# A two-helix minibinder against a putative lactoylglutathione lyase

The surface this binder covers is a stretch of β-strands with aromatic and aliphatic side chains on show, bordered by short helical segments and by loops bearing polar and charged residues. It belongs to a putative lactoylglutathione lyase from Streptomyces, and the 64-residue minibinder lays two helices across it.

Target sequence: MAARTVRLWAAGTTASALLAVGLVAAGSTAGAETSKPRPTVAVTAAPSPSPSTAQVRYGQTTLYTTDVNKLLNFYRDALGFDVLFRLPETGPALFGTVRLGPDYYITMTTYDNVKQATGMTNVGRTRVHQSEIVVLTPDVDALFARAKRAGARVLMAPKDQPWGERSAYVADPEGNFIQISTHTES

Starting binder: DLRELLAEFYFKIIDIMRQFKEEVDKADDGDPESEKKFKELKEELKEYVNMYMEVQEKLKEAEK

Predicted starting complex, target first:
């Protein structure tokens, strides 16, 4: 069904209802009109999931870059992500999003955008790394070769690991570490 | 001031981008309400990005 979403973007079709559920939940306390008489002493300790405004609903990773178009194209060409959008749509993009499968999204913006918007000063490319992106594939060697053709920097060529997986590591244009793994089914 | 406006638009853009992701799953199921919202979010996002870029240009001019 992913093709339908891409067509909606290209055709300019409108998507529906923003889930401002967190805001709506703030007003839902007025709806205690159940016909069932309840004893006022009934203490429902933790039965109902309650206000949505404090709960974590969704998460995503944002990558920073000097060239959003280049980074989007890398994830598309090297690793098979779909580019959902880039904005502005022509010329140098300031914002963009890629998706791998139904649930994995990576958002991108420039170092300058996030620094200007937040006032943070320690935003930039680093030589010391603390994280990695992992993509799983049944064929590590093929995806690794695809990534190399797309310009990925090689960190570790494909090899069999002592724990039974085959893995490789590359870096994206910003130096972010990416593990390519055959991750065996557990 | 221009810096406050820049920050306001940046976070609004990020918020709209999240709304896209939430609507993608619903729109994949062919919900006509989701299709309408998708178009509205797309146009809203473009408008805020244009305003953001205008504020960026004004800040660059102010730094000359």

All the structures and binding outcomes here come from computation, and none has been measured. Each trial mutates the working design, the best so far, and is compared with it.

## Trial 1: K21T/E35Q/Y52F

Together, K21T, E35Q and Y52F are predicted to be advantageous. On the binder's first helix, Lys21 hydrogen-bonds to target Gln60 and Thr107; the shorter Thr21 bonds instead to Tyr58 and, through a backbone hydrogen bond, to Tyr105. On the second helix, Gln35 gives up the salt bridge Glu35 makes with target Arg4. Phe52 loses the tyrosine's hydrogen bond to target Asn113 but still rests against Leu94, Phe95 and Asn113.

The binder also repositions, and no single mutation can take the credit. All three enter the working design.

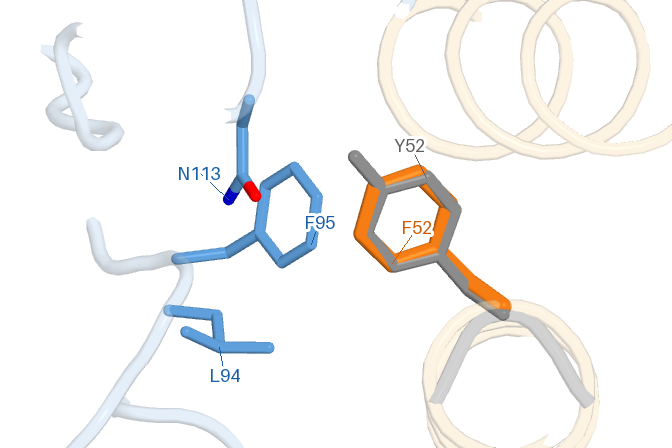
Y52F beside target Leu94, Phe95 and Asn113, with the old side chain in gray, the new one in orange and target residues in blue. The close-ups each come from a single predicted structure, whose polar contacts are dashed; the discussion ignores those that don't recur across predictions.

## Trial 2: M17Y

M17Y is predicted to be damaging. Met17, on the first helix, lies across the target's strands at Phe85, Phe95 and Thr107. Tyrosine keeps those partners and adds a hydrogen bond to the Gly96 backbone, but the binder moves, parting its Val24 from target Leu84 and its Asp25 from Pro102. A rigid ring probably fits this space less well than a flexible methionine. Met17 stays.

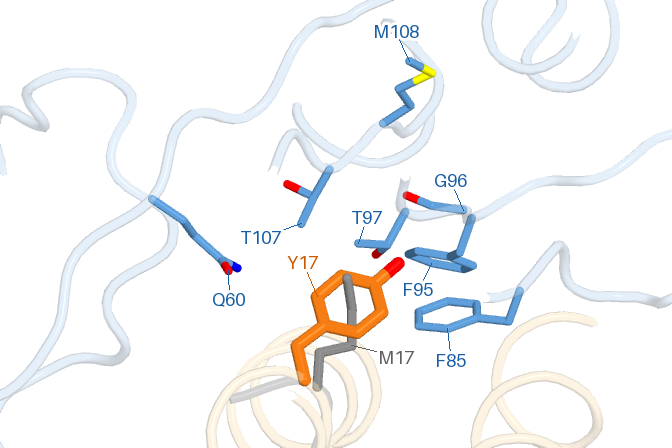
M17Y among target residues including Phe85, Phe95, Gly96 and Thr107.

## Trial 3: Y10D

The prediction for Y10D is severely damaging. Tyr10, on the first helix, spans target Phe95, Thr109, Asn113, Val114 and Ala117, where the strands meet a helix. With aspartate there, the binder cannot be placed reliably, so there are no new contacts to read. Replacing a broad ring with a short carboxylate likely both empties this largely nonpolar site and puts a charge in it. Tyr10 is retained.

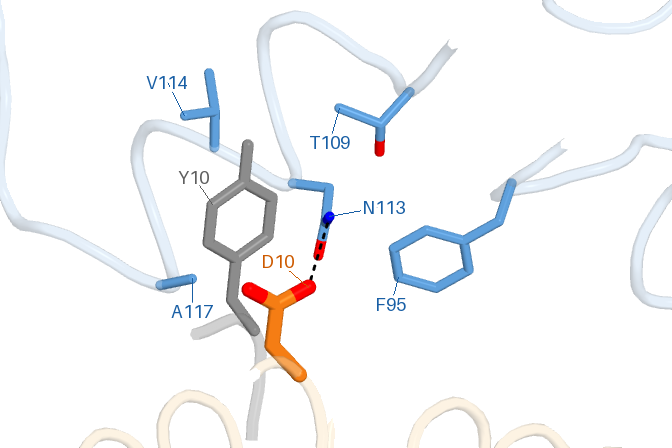
Y10D with target Phe95, Thr109, Asn113, Val114 and Ala117.

## Trial 4: L59I

L59I is predicted to be tolerated, with no real change. Neither isomer, late in the second helix, holds a contact with the target. The binder resettles and its Glu22 meets target Tyr58, to no evident benefit. The working design keeps leucine.

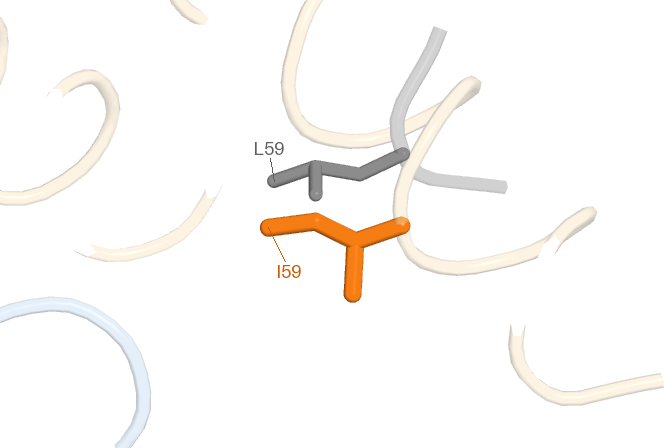
L59I, with no target residue near enough to show.

## Trial 5: A7S

For A7S, the prediction is a tolerated, neutral swap. Ala7, early in the first helix, touches target Ala117. Serine preserves that contact and hydrogen-bonds to the same residue's backbone as the binder adjusts. The new bond may only repay the cost of taking the hydroxyl out of water. Alanine remains.

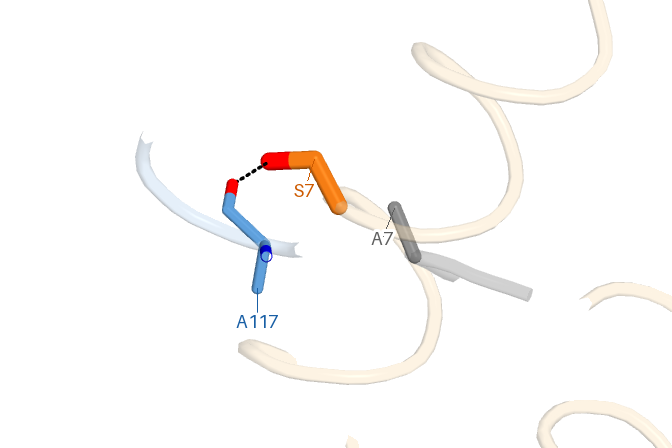
A7S next to target Ala117.

## Trial 6: K42Y

K42Y is predicted to be strongly advantageous. In the working design, Lys42 on the second helix only grazes target Glu89. Tyrosine sets its ring against Trp9, Phe85, Leu87 and Glu89, and hydrogen-bonds to Glu89. It appears to suit both aspects of the site, covering a hydrophobic cluster while offering a hydroxyl to the acidic rim.

As the binder reseats, its Phe20 reaches target Trp9, Val24 trades Leu84 for Val6, and Asp25 leaves Arg99 and Pro102 for Tyr105. Tyr42 joins the working design.

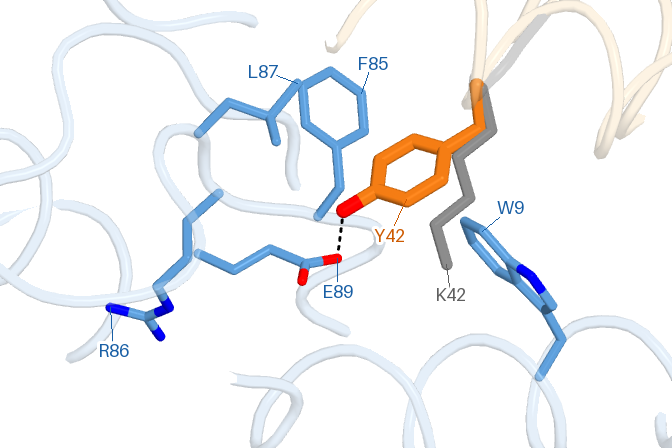
K42Y with target Trp9, Phe85, Arg86, Leu87 and Glu89.

## Trial 7: I14T/Y42K/Q56K

Combining I14T, Y42K and Q56K is predicted to be very damaging. On the first helix, Ile14 only brushes target Gln60, and threonine makes no lasting contact. On the second, Lys42 forfeits all the tyrosine's interactions, while Lys56 keeps the glutamine's hydrogen bond to target Asn113 but not the one to Gln116. The binder moves, and its Phe20 and Val24 lose target Leu84 and Val6, respectively.

Given trial 6, removing Tyr42 is the likely main cause, though the other two mutations may contribute. None is carried forward.

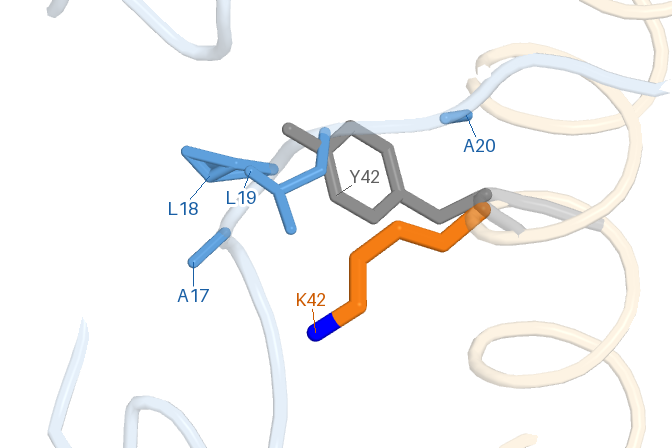
Y42K with target Ala17, Leu18, Leu19 and Ala20.

## Trial 8: D28G

D28G has a damaging predicted effect. Asp28, at the end of the first helix, leans on target Val6 and forms a salt bridge with Arg99. Glycine merely skims the target's N-terminal residues. The binder's Asp25 takes up a bridge to Arg99 but leaves Tyr105, and its Phe38 loses Val6. The substitute bridge seems not to make up for these losses, and glycine may also loosen the helix end. Asp28 is kept.

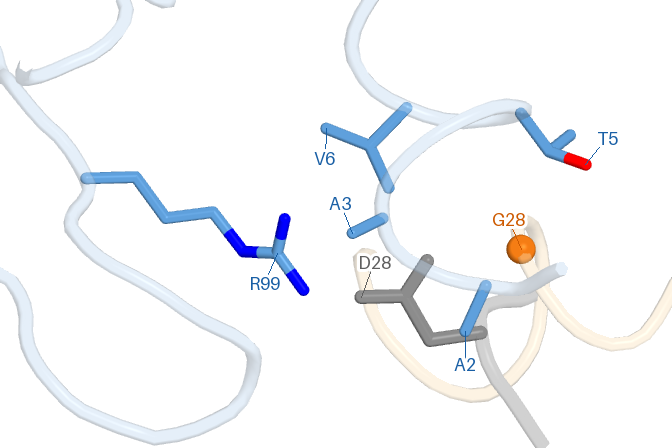
D28G near target Ala2, Ala3, Thr5, Val6 and Arg99.

## Trial 9: D15E

D15E leaves the prediction essentially unchanged and is tolerated. Neither acid engages the target from this first-helix position, so an extra methylene has little to act on. Binder Thr21 gains a hydrogen bond to target Gln60 without apparent reward. Asp15 stays.

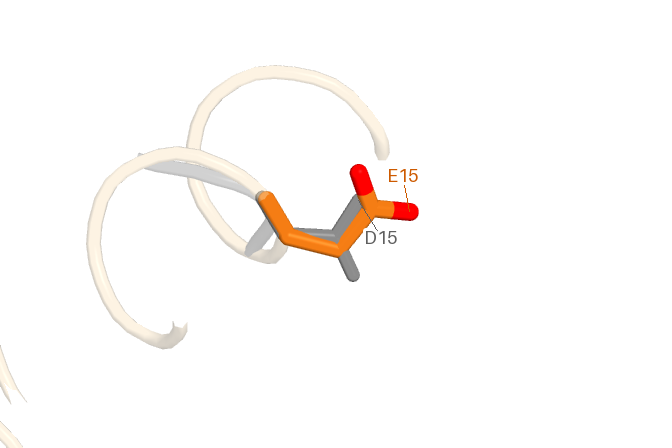
D15E, with no target residue within drawing range.

## Trial 10: R18Q

R18Q is predicted to be advantageous. Arg18, on the first helix, lies against Tyr58 in a target loop. Glutamine keeps that contact and adds a hydrogen bond to the Tyr58 backbone. The shorter, neutral amide may simply match this loop better, and it removes a positive charge near target Arg57.

Binder Thr21 again bonds to target Gln60, but that brings no gain in trial 9, so it is unlikely to be the whole explanation. Gln18 is adopted.

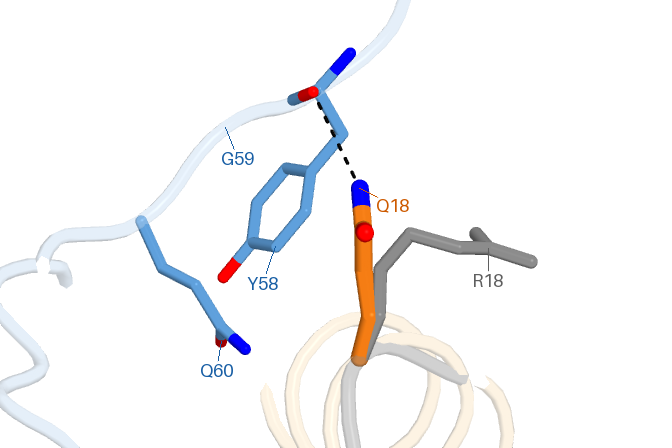
R18Q beside target Tyr58, Gly59 and Gln60.

## Trial 11: D25E

Lengthening the acid with D25E is predicted to be tolerated, neither helping nor hurting. Asp25, on the first helix, touches and hydrogen-bonds to target Tyr105, while glutamate bonds to Tyr58 instead. Both sit near the like charge of target Asp103, so the mutation seems to exchange partners while leaving any repulsion in place. The working design retains aspartate.

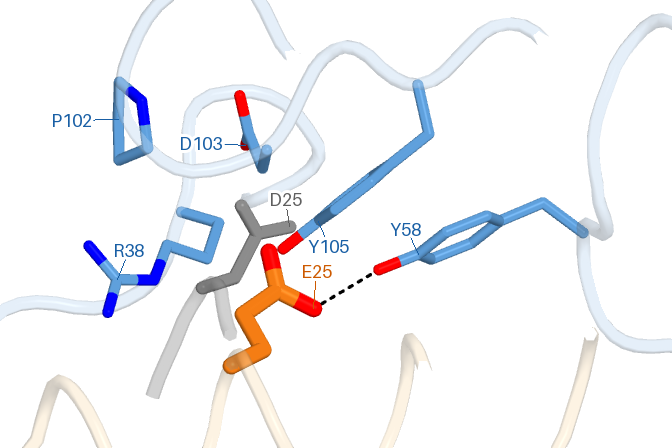
D25E with target residues including Tyr58, Pro102, Asp103 and Tyr105.

## Trial 12: L6A

L6A is predicted to be tolerated, with little difference either way. Leu6, near the start of the first helix, rests on target Gln116, which alanine scarcely reaches. The binder shifts and its Phe11 picks up target Ala117. Either that compensates, or leucine contributes little at this polar edge. Leu6 remains.

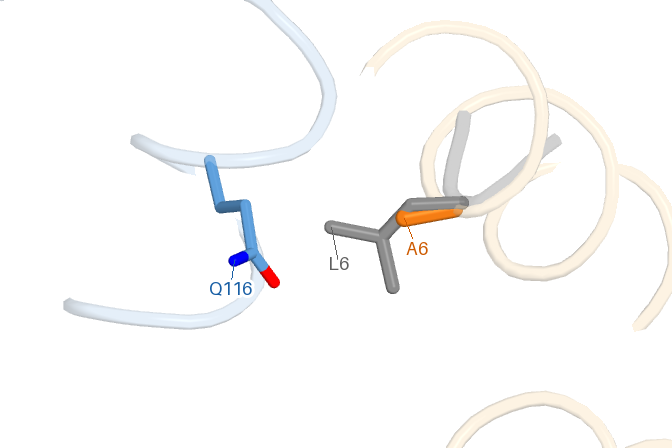
L6A next to target Gln116.

## Trial 13: L45V

L45V is predicted to be heavily damaging. Leu45, on the second helix, contacts target Phe85 and Leu87, whereas the shorter valine reaches only Leu87. The binder moves, and although Met17 gains target Gly96 and Asp25 bridges to Arg99, its Phe20 loses Leu84, Thr21 loses its bond to Gln60, and Asp25 comes off Tyr105.

Leucine's reach probably helps seat both helices, and β-branched valine is also a poorer helix former. Leu45 is preserved.

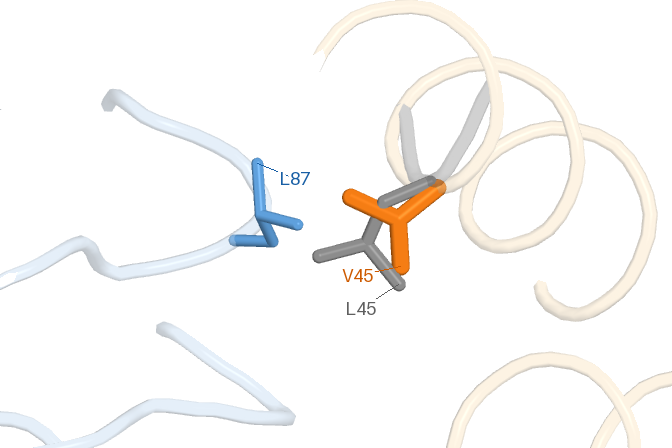
L45V against target Leu87.

## Trial 14: E47I

The predicted effect of E47I is negligible, so it is tolerated. This second-helix position has no stable target partner as either glutamate or isoleucine, leaving the added hydrophobicity nothing on the target to cover. Elsewhere, binder Tyr42 gains target Thr13 and Phe11 loses Thr118. Glu47 is kept.

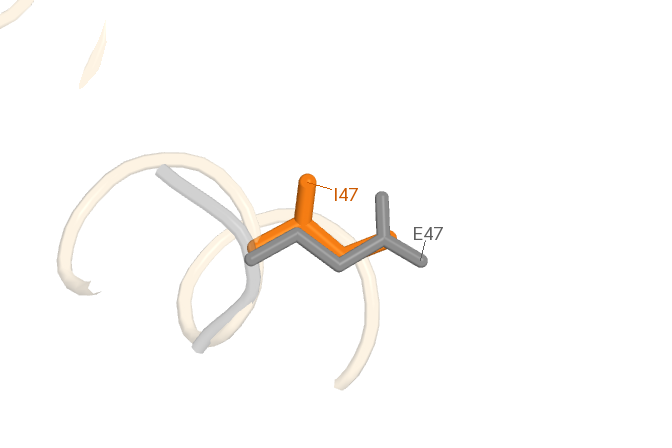
E47I, with no target residue close enough to appear.

## Trial 15: E22A

E22A is predicted to be tolerated, on a par with the working design. Glu22, on the first helix, forms a salt bridge with target Arg57; alanine drops it and touches Tyr58. Ion pairs at an interface's edge compete with water, which may explain why this one is dispensable. The mutation is not adopted.

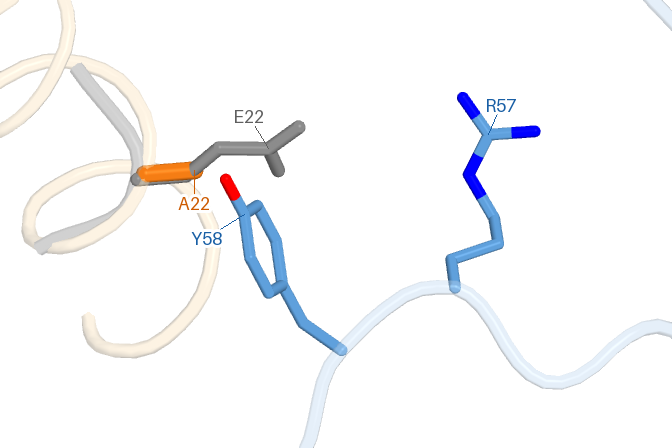
E22A beside target Arg57 and Tyr58.

## The resulting design

The best design is the one from trial 10, carrying R18Q/K21T/E35Q/K42Y/Y52F. It is predicted to be a large improvement on the start, and its interface is modelled with confidence.

Final binder: DLRELLAEFYFKIIDIMQQFTEEVDKADDGDPESQKKFKELYEELKEYVNMFMEVQEKLKEAEK

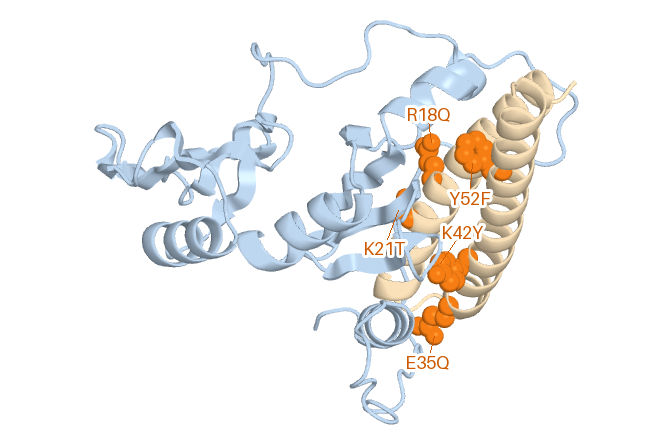
The whole final complex, with the target in pale blue, the binder in pale orange and side chains that differ from the start as orange spheres.

## What this target wants from a binder

The predictions favor well-fitted hydrophobic cover over target Phe85, Leu87 and Phe95. The strongest evidence is for tyrosine at binder position 42, reaching target Trp9 and Glu89; leucine at 45, reaching Phe85; and tyrosine at 10, between Phe95 and the neighboring helix. At 17, flexible methionine is preferred to tyrosine. Binder Ile13, Phe20, Val24, Phe38, Val49, Phe52 and Met53 complete the nonpolar face, though none is tested alone.

Around the rim, the predictions favor glutamine at binder position 18, bonded to the target's Tyr58 backbone, and aspartate at 28, paired with Arg99. Thr21, Gln35 and Phe52 are supported only as a group. Binder positions 6, 7, 15, 22, 25, 47 and 59 accept the substitutions tried without gain.

The changes to avoid, on these predictions, are an acid at 10, a bulky ring at 17, glycine at 28, lysine at 42 and a shortened side chain at 45. An extra hydrogen bond is no guarantee of improvement, and seems to help only where the side chain also fits its surroundings.